Antibody Substitutions Against a CAP Domain-Containing Protein

The target is a CAP domain-containing protein from Cytophagales: MKKNIIVLLLTVTVFSCDKNDDPQPSTVEDEVLSLINDHRRSLGLANLELNTVIMEEARAHSCQMAEGSVPFGHQGFGDRVKRINEKIDGGASAENVANGYPTPQSVVAGWLNSSGHKKNIEGNYNLTGIGICKKENGTLYYTQIFIKK

The starting antibody Fv, numbered sequentially along each chain, is: VH: DVQLQESGPSLVKPSQTLSLTCSVTGDSITSGEWSWIRKFPGNRLEYMGYVGDSGNPFYNPSLKSRISITRDTSKNQYYLDLNSVTTEDTATYYCANDGFEYWGQGTLVTVSA VL: DIVLTQSPATLSVTPGNSVSLSCRASQSIKFFLHWYQQKSHESPRLLIKAVLVRASGIPSRFSGSGSGTDFTLSINSVETEDFGMYFCQQSRGKTYTFGGGTKLEIK

Here is the predicted structure of the unmutated complex.
């Protein structure tokens, strides 16, 4: 079951990378993960580990939603997990999406005020990735994917 | 638009079970988390719990031995049962969707001999 | 449980003036604080999410501020439709909790 939070994004620019091939999270993506892990630690849960394969899928989905090529929500989630699992061989999975939140603090608070998204954040997962993409009008789109390996 | 509406008795005797129904239109309860909140005299609000995917509930620990939240997806309804009520359970009971964007109108339940 | 304390309990204001309502948490809830309005004979209405973000359809005269344990809801130029109860609610704890409310009434 997928929970839609109806809210918000950031842009992904793969071409702007550099000399190593490892994509790096943006400052905003790092802050979202840090806030998620702060919350998990406050409950005695282990941190989620950033995985770049998952992050790239999350970014792609956020950008597709921001561009309007897919609707806001979870359409295509099965295919995203399938592609992730071609490289990670993971098990259980979940996804949170959002748009319209102007800051990492606000999107995490929004997710935690939704029982379904909160359940995903507090779930038995160990890998995650967060992707943010900005629509032309400035609206931010967020995707977080959770995997249990 | 999503609408929620509470129904059930307005008067319950001490030691009985308080049973309420929330009827939902404009959205399916087969997915998501569907909540109960109550407001006591004096304006104190208490989150009671939800029923979520596959009928799995969450209950406020203060109520855990007395509360049951269930659903019937064929009727698009979910339910509150609160056992062994006392006069301290007198309150207005609200149902609400996940994220608390939509609330029912509320139903006052008085617990009195 | 995380206790939220709202003050004042009652706030009297002449329409057109501005007010600030306080919510204080018993431990840090960072920015996981939300505001609700409840008018007489109505259900609660989500007003502000995550300290700063107005819910859909909420006028810009409503704004929030604060972090950690101290939070403020501000209403700039109060209108007659704004009178009623205001509640804060936190989402950081395992169980959501609400403040005791502030009644905004006409002076």
């Amino acid at each position: 079951m997928k929970k839609n939070i109806i809210v918000l994004l950031l842009t992904v620019t793969v071409f702007s990378c550099d000399k190593n091939d490892d994509p790096q999270p943006s400052t905003v993506e790092d802050e979202v993960l840090s806030l998620i892990n702060d919350h998990r630690r406050s409950l005695g849960l282990a941190n989620l580990e950033l995985n770049t394969v998952i992050m790239e899928e999350a970014r792609a989905h956020s950008c597709q939603m921001a561009e309007g090529s897919v609707p806001f929500g979870h359409q295509g989630f099965g295919d995203r997990v399938k592609r992730i699992n071609e490289k990670i061989d993971g098990g259980a999975s979940a996804e949170n999406v959002a748009n319209g939140y102007p800051t990492p603090q606000s999107v995490v608070a929004g997710w935690l005020n939704s029982s379904g998204h909160k359940k995903n954040i507090e779930g038995n997962y160990n890998l995650t990735g967060i992707g943010i993409c900005k629509k032309e009008n400035g609206t931010l789109y967020y995707t977080q994917i959770f995997i249990k390996k | 638009d999503v609408q929620l509406q509470e129904s059930g008795p307005s008067l319950v005797k001490p030691s009985q079970t308080l049973s309420l129904t929330c009827s939902v239109t404009g959205d399916s309860i087969t997915s998501g988390e569907w909540s109960w909140i109550r407001k006591f005299p004096g304006n104190r609000l208490e989150y009671m719990g939800y029923v979520g995917d596959s009928g799995n509930p969450f209950y406020n620990p203060s109520l855990k031995s007395r509360i049951s939240i269930t659903r019937d997806t064929s009727k698009n309804q979910y339910y509150l049962d609160l056992n062994s009520v006392t006069t301290e359970d007198t309150a207005t009971y609200y149902c609400a969707n996940d994220g608390f964007e939509y609330w029912g109108q509320g139903t006052l339940v008085t617990v009195s001999a | 449980d995380i206790v939220l304390t709202q003050s004042p309990a009652t706030l009297s204001v002449t329409p057109g003036n501005s007010v600030s309502l306080s919510c204080r948490a018993s431990q840090s809830i960072k920015f996981f604080l939300h505001w609700y309005q409840q008018k007489s004979h109505e259900s609660p209405r989500l007003l502000i999410k995550a300290v700063l973000v107005r819910a859909s359809g909420i006028p810009s005269r409503f704004s929030g501020s604060g972090s950690g344990t101290d939070f403020t809801l501000s209403i700039n130029s109060v209108e007659t439709e704004d009178f009623g109860m205001y509640f804060c609610q936190q989402s950081r704890g395992k169980t959501y909790t609400f403040g005791g409310g502030t009644k905004l009434e006409i002076k």

Every structure here, and every gain, loss or neutral result, is computed rather than measured.

The first variant changes light-chain phenylalanine 31 to isoleucine. This CDR-L1 ring rests against the target's helical residues Leu35, Gln105 and Ala109. The variant is predicted to hold the target more loosely than its parent, the starting design. No reliable bound arrangement emerges, so the new contacts are unknown. Isoleucine is also hydrophobic, but it may be too short to span the same surface.

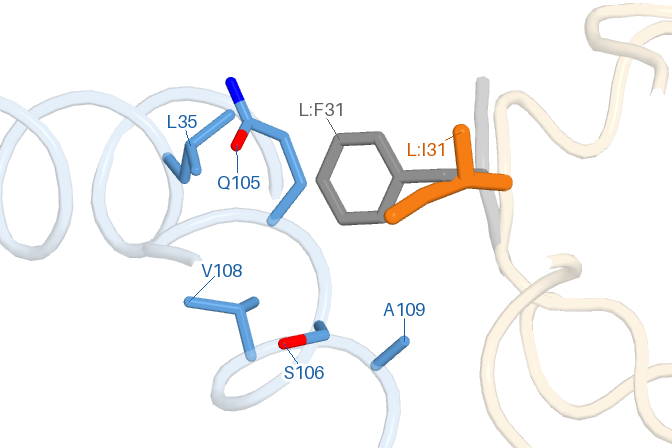
Light phenylalanine 31 to isoleucine near target Leu35, Gln105 and Ala109, with the old side chain gray, the new one orange and target residues blue. Each close-up shows one of several predicted models, with close polar atoms joined by dashes; the discussion ignores those that don't recur across predictions.

Next, heavy-chain serine 31 goes to glutamine in CDR-H1, where the serine only grazes target Met1. The substitution seems to hurt predicted binding. The model cannot place this variant with confidence, and so faint an original contact does not explain the loss.

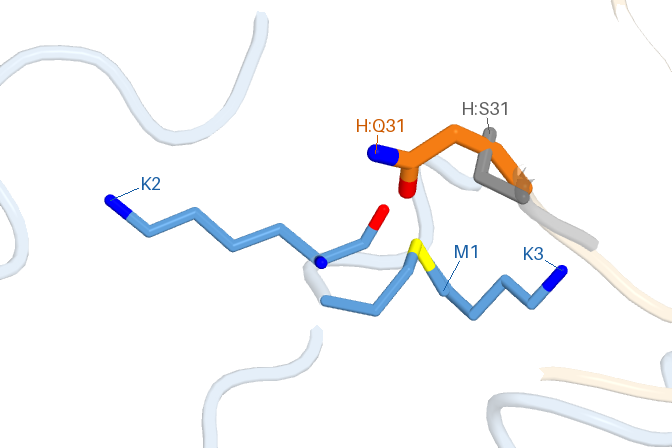
Heavy serine 31 to glutamine, laid onto the parent's pose, near target Met1, Lys2 and Lys3.

Heavy glutamate 33 to lysine reverses a charge in CDR-H1. The glutamate lies against target Ser115 and Gly116 and hydrogen-bonds to the Gly116 backbone. The prediction flags a possible loss of affinity, and the pose is uncertain. Lysine cannot accept a hydrogen bond as a carboxylate does, and nearby target Lys118 and Lys119 probably repel it.

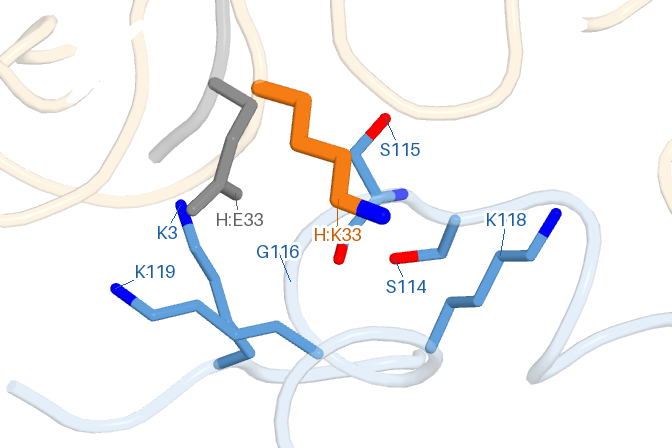
Heavy glutamate 33 to lysine, laid onto the parent's pose, near target Ser115, Gly116, Lys118 and Lys119.

Heavy glycine 99 to alanine adds a methyl group in CDR-H3, at a position that brushes target Asn113 and Ser114. Predicted binding suffers, and no dependable pose is found. Glycine permits backbone angles that other residues resist, so the loop may need it to position heavy Asp98, which hydrogen-bonds to target Ser114, Ser115 and Gly116.

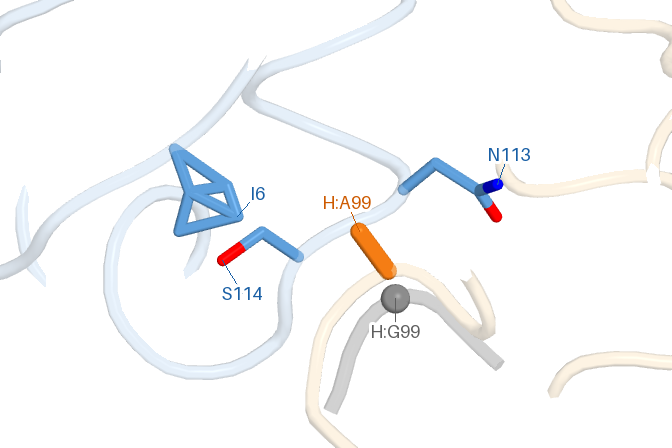
Heavy glycine 99 to alanine, beside target Asn113 and Ser114.

Light histidine 34 to valine replaces a CDR-L1 ring that presses on target Ala109 and Asn113. The variant is predicted to hold the target far more tightly, and it becomes the parent. Valine keeps only the Asn113 contact. Elsewhere, heavy Glu33 gains a salt bridge to target Lys119 and light Ser91 meets target Leu112, while light Lys94 leaves target Leu43. A smaller side chain plausibly lets the helix settle better against both chains.

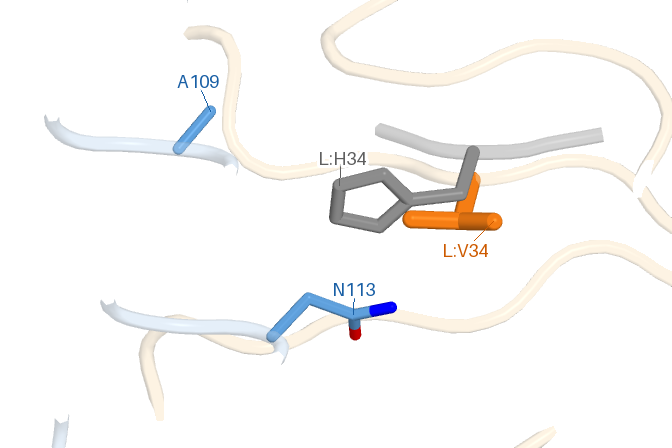
Light histidine 34 to valine, facing target Ala109 and Asn113.

With light Val34 in place, light phenylalanine 31 to tyrosine adds a hydroxyl to the ring that touches target Leu35, Gln105 and Ala109. This seems to hurt binding in the model. Tyrosine stays against Gln105 and Ala109 and hydrogen-bonds to the Gln105 backbone, but loses Leu35. The new bond apparently does not repay the lost hydrophobic packing.

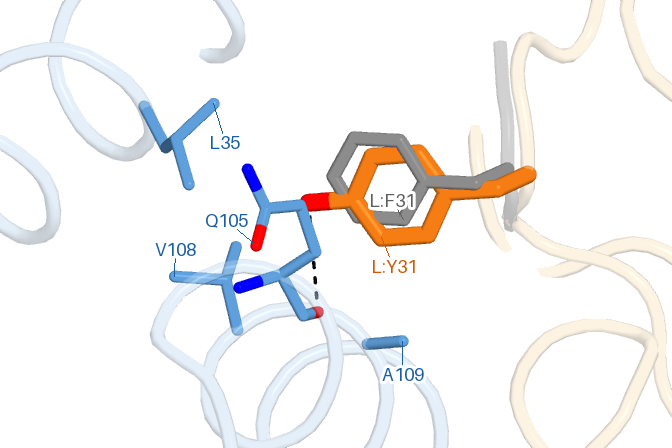
Light phenylalanine 31 to tyrosine, among target Leu35, Gln105, Val108 and Ala109.

Heavy glycine 99 to glutamate puts a long, charged side chain where the parent just skims target Asn113 and Ser114. The calculation points to a possible drop in affinity. Glutamate packs against Ser114 and light Lys94 regains target Leu43, but heavy Asp98 loses its packing against target Ser115. Taken with the alanine result, this suggests that a side chain here disturbs the loop around Asp98.

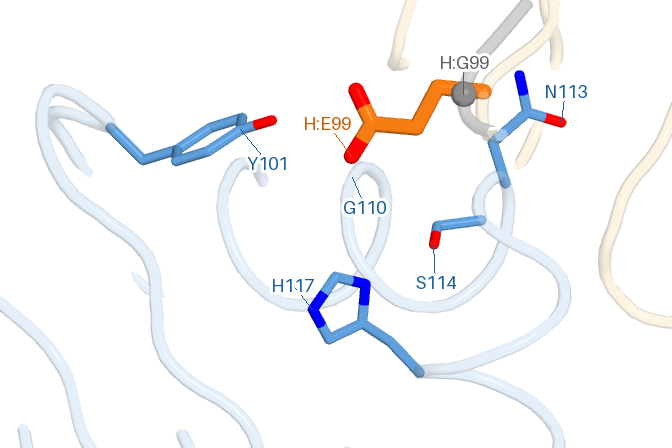
Heavy glycine 99 to glutamate, near target Asn113, Ser114 and His117.

Light valine 53 to leucine lengthens a CDR-L2 side chain that, in the present parent, makes only marginal contact with target Ser106. Predicted binding improves, and the substitution is carried forward with light Val34. Leucine packs against both Ser106 and the target's loop residue Pro102, and light Lys94 returns to target Leu43. The extra carbon probably fills a gap at the edge of the site, where proline offers a nonpolar surface.

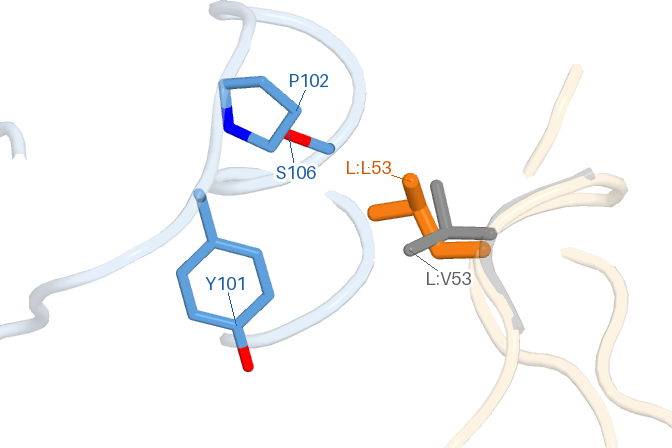
Light valine 53 to leucine, near target Tyr101, Pro102 and Ser106.

Next door, light leucine 52 goes to glutamate. The leucine has no lasting contact with the target. The variant is expected to hold on about as tightly as the parent, which is retained. Glutamate finds no steady partner either, which likely explains why so large a chemical change matters so little.

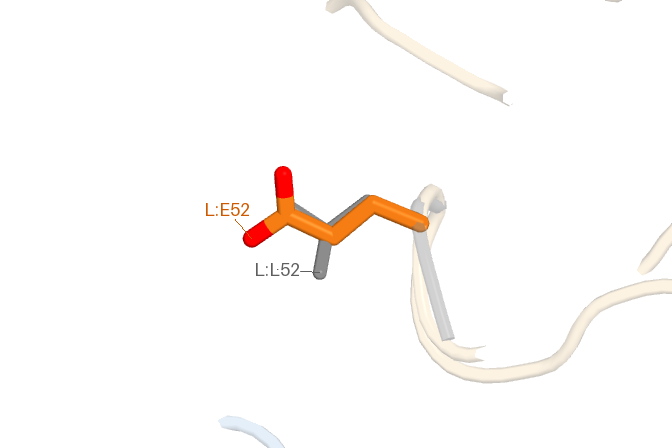
Light leucine 52 to glutamate, with the parent laid onto the new pose and no target residue close enough to draw.

Light phenylalanine 31 to tyrosine is now tried with light Leu53 present. The phenylalanine still covers target Leu35, Gln105 and Ala109. The substitution seems to weaken modelled binding. Tyrosine again loses Leu35, this time without gaining a hydrogen bond. Light Lys30 also loses its salt bridge to target Asp38, and light Ala50 parts from target Ser106. The hydroxyl may crowd a space that suits an unadorned ring, displacing its neighbors.

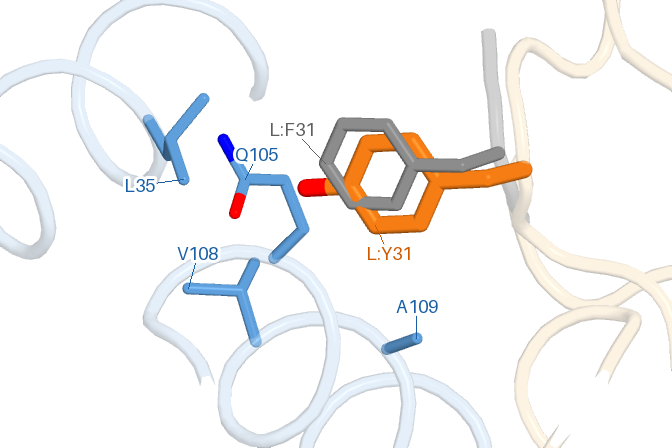
Light phenylalanine 31 to tyrosine, shown with target Leu35, Gln105, Val108 and Ala109.

Light valine 34 to histidine restores the starting residue where valine touches target Asn113. The prediction flags a possible large loss of affinity. Histidine also touches Asn113, but light Ala50 loses target Ser106. The preference for valine thus holds with either residue at light position 53, consistent with the ring being too bulky.

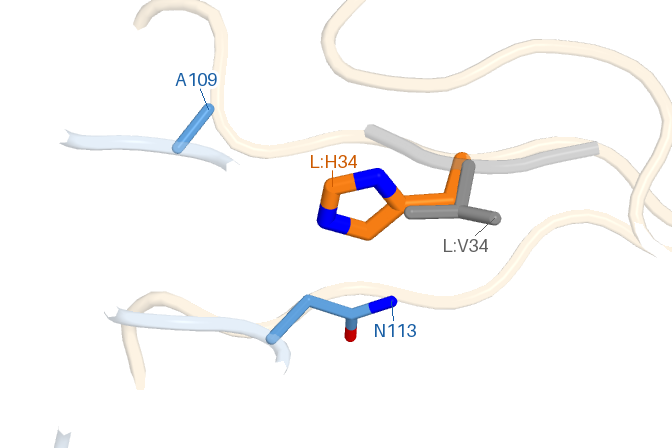
Light valine 34 to histidine, facing target Ala109 and Asn113.

Light tyrosine 96 to asparagine alters CDR-L3. The tyrosine packs against target Asn113 and Lys118 and hydrogen-bonds to the backbone of target Leu112 and Ser115. Computed binding suffers greatly, and the complex has no trustworthy pose. Asparagine can form hydrogen bonds, but it presumably lacks both the reach to make these and the flat face to replace the packing.

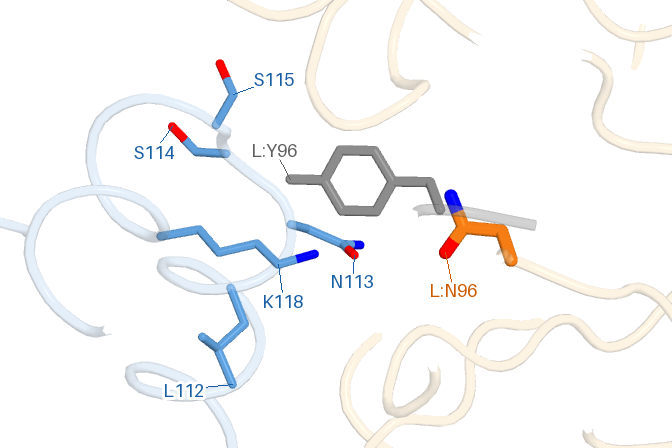
Light tyrosine 96 to asparagine, near target Leu112, Asn113, Ser115 and Lys118.

Light threonine 95 to proline changes a CDR-L3 residue with no persistent target contact. The variant is predicted to hold the target far more loosely, and its placement is uncertain. Direct contacts cannot account for this. Proline restricts the backbone and removes an amide hydrogen, so it may distort the loop that presents light Ser91, Gly93 and Tyr96 to the target.

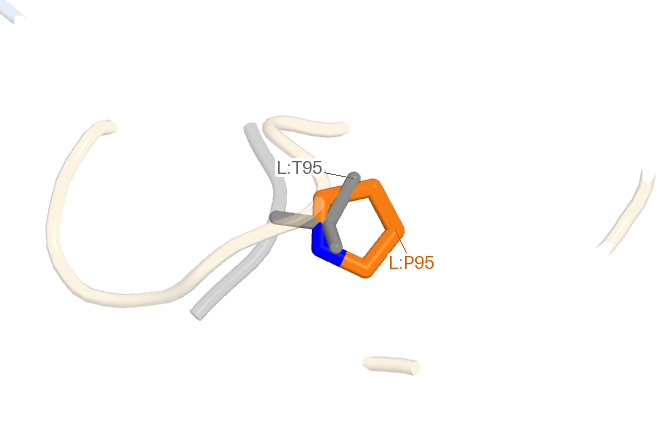
Light threonine 95 to proline, laid onto the parent's pose, with no target residue close enough to draw.

Light valine 34 to isoleucine adds one carbon to the side chain resting on target Asn113. This seems to hurt predicted binding severely. Isoleucine keeps that contact and no others change, so the contacts alone give no explanation. Since histidine and isoleucine are both larger than valine, a tight size limit is a reasonable inference.

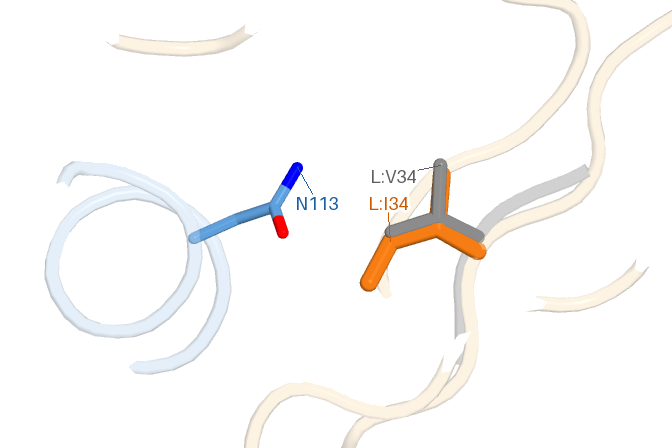
Light valine 34 to isoleucine, beside target Asn113.

The best design overall carries light histidine 34 to valine and light valine 53 to leucine. It has a confidently modelled interface and is predicted to bind far better than the start. Its sequence is: VH: DVQLQESGPSLVKPSQTLSLTCSVTGDSITSGEWSWIRKFPGNRLEYMGYVGDSGNPFYNPSLKSRISITRDTSKNQYYLDLNSVTTEDTATYYCANDGFEYWGQGTLVTVSA VL: DIVLTQSPATLSVTPGNSVSLSCRASQSIKFFLVWYQQKSHESPRLLIKAVLLRASGIPSRFSGSGSGTDFTLSINSVETEDFGMYFCQQSRGKTYTFGGGTKLEIK

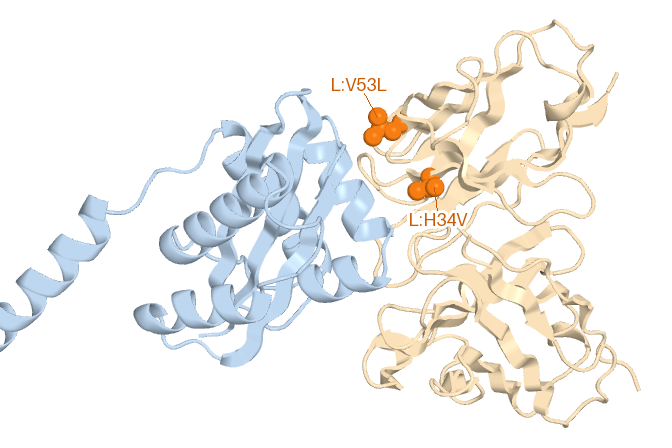
The whole final complex, with the target pale blue, the binder pale orange and the side chains that differ from the start as orange spheres.

The predictions favor a binder fitted closely to the target's largely helical stretch from Gln105 to Lys119. Opposite target Asn113, light position 34 does best with a compact valine. At the edge, light position 53 benefits from leucine's reach toward target Pro102 and Ser106. Aromatic residues carry much of the interface: light Phe31 against target Leu35, Gln105 and Ala109, and light Tyr96 against target Asn113 and Lys118, with hydrogen bonds to the nearby backbone. Heavy position 33 favors glutamate over lysine near target Lys119. Light Lys30, light Phe32 and heavy Asp98 supply a salt bridge, hydrophobic packing and hydrogen bonds respectively, although none is itself varied.

The same predictions argue against extra bulk at light 34, isoleucine or tyrosine at light 31, a short side chain at light 96, and glutamine at heavy 31. They also favor keeping glycine at heavy 99 and avoiding proline at light 95, since residues that scarcely meet the target may still shape the loops that do.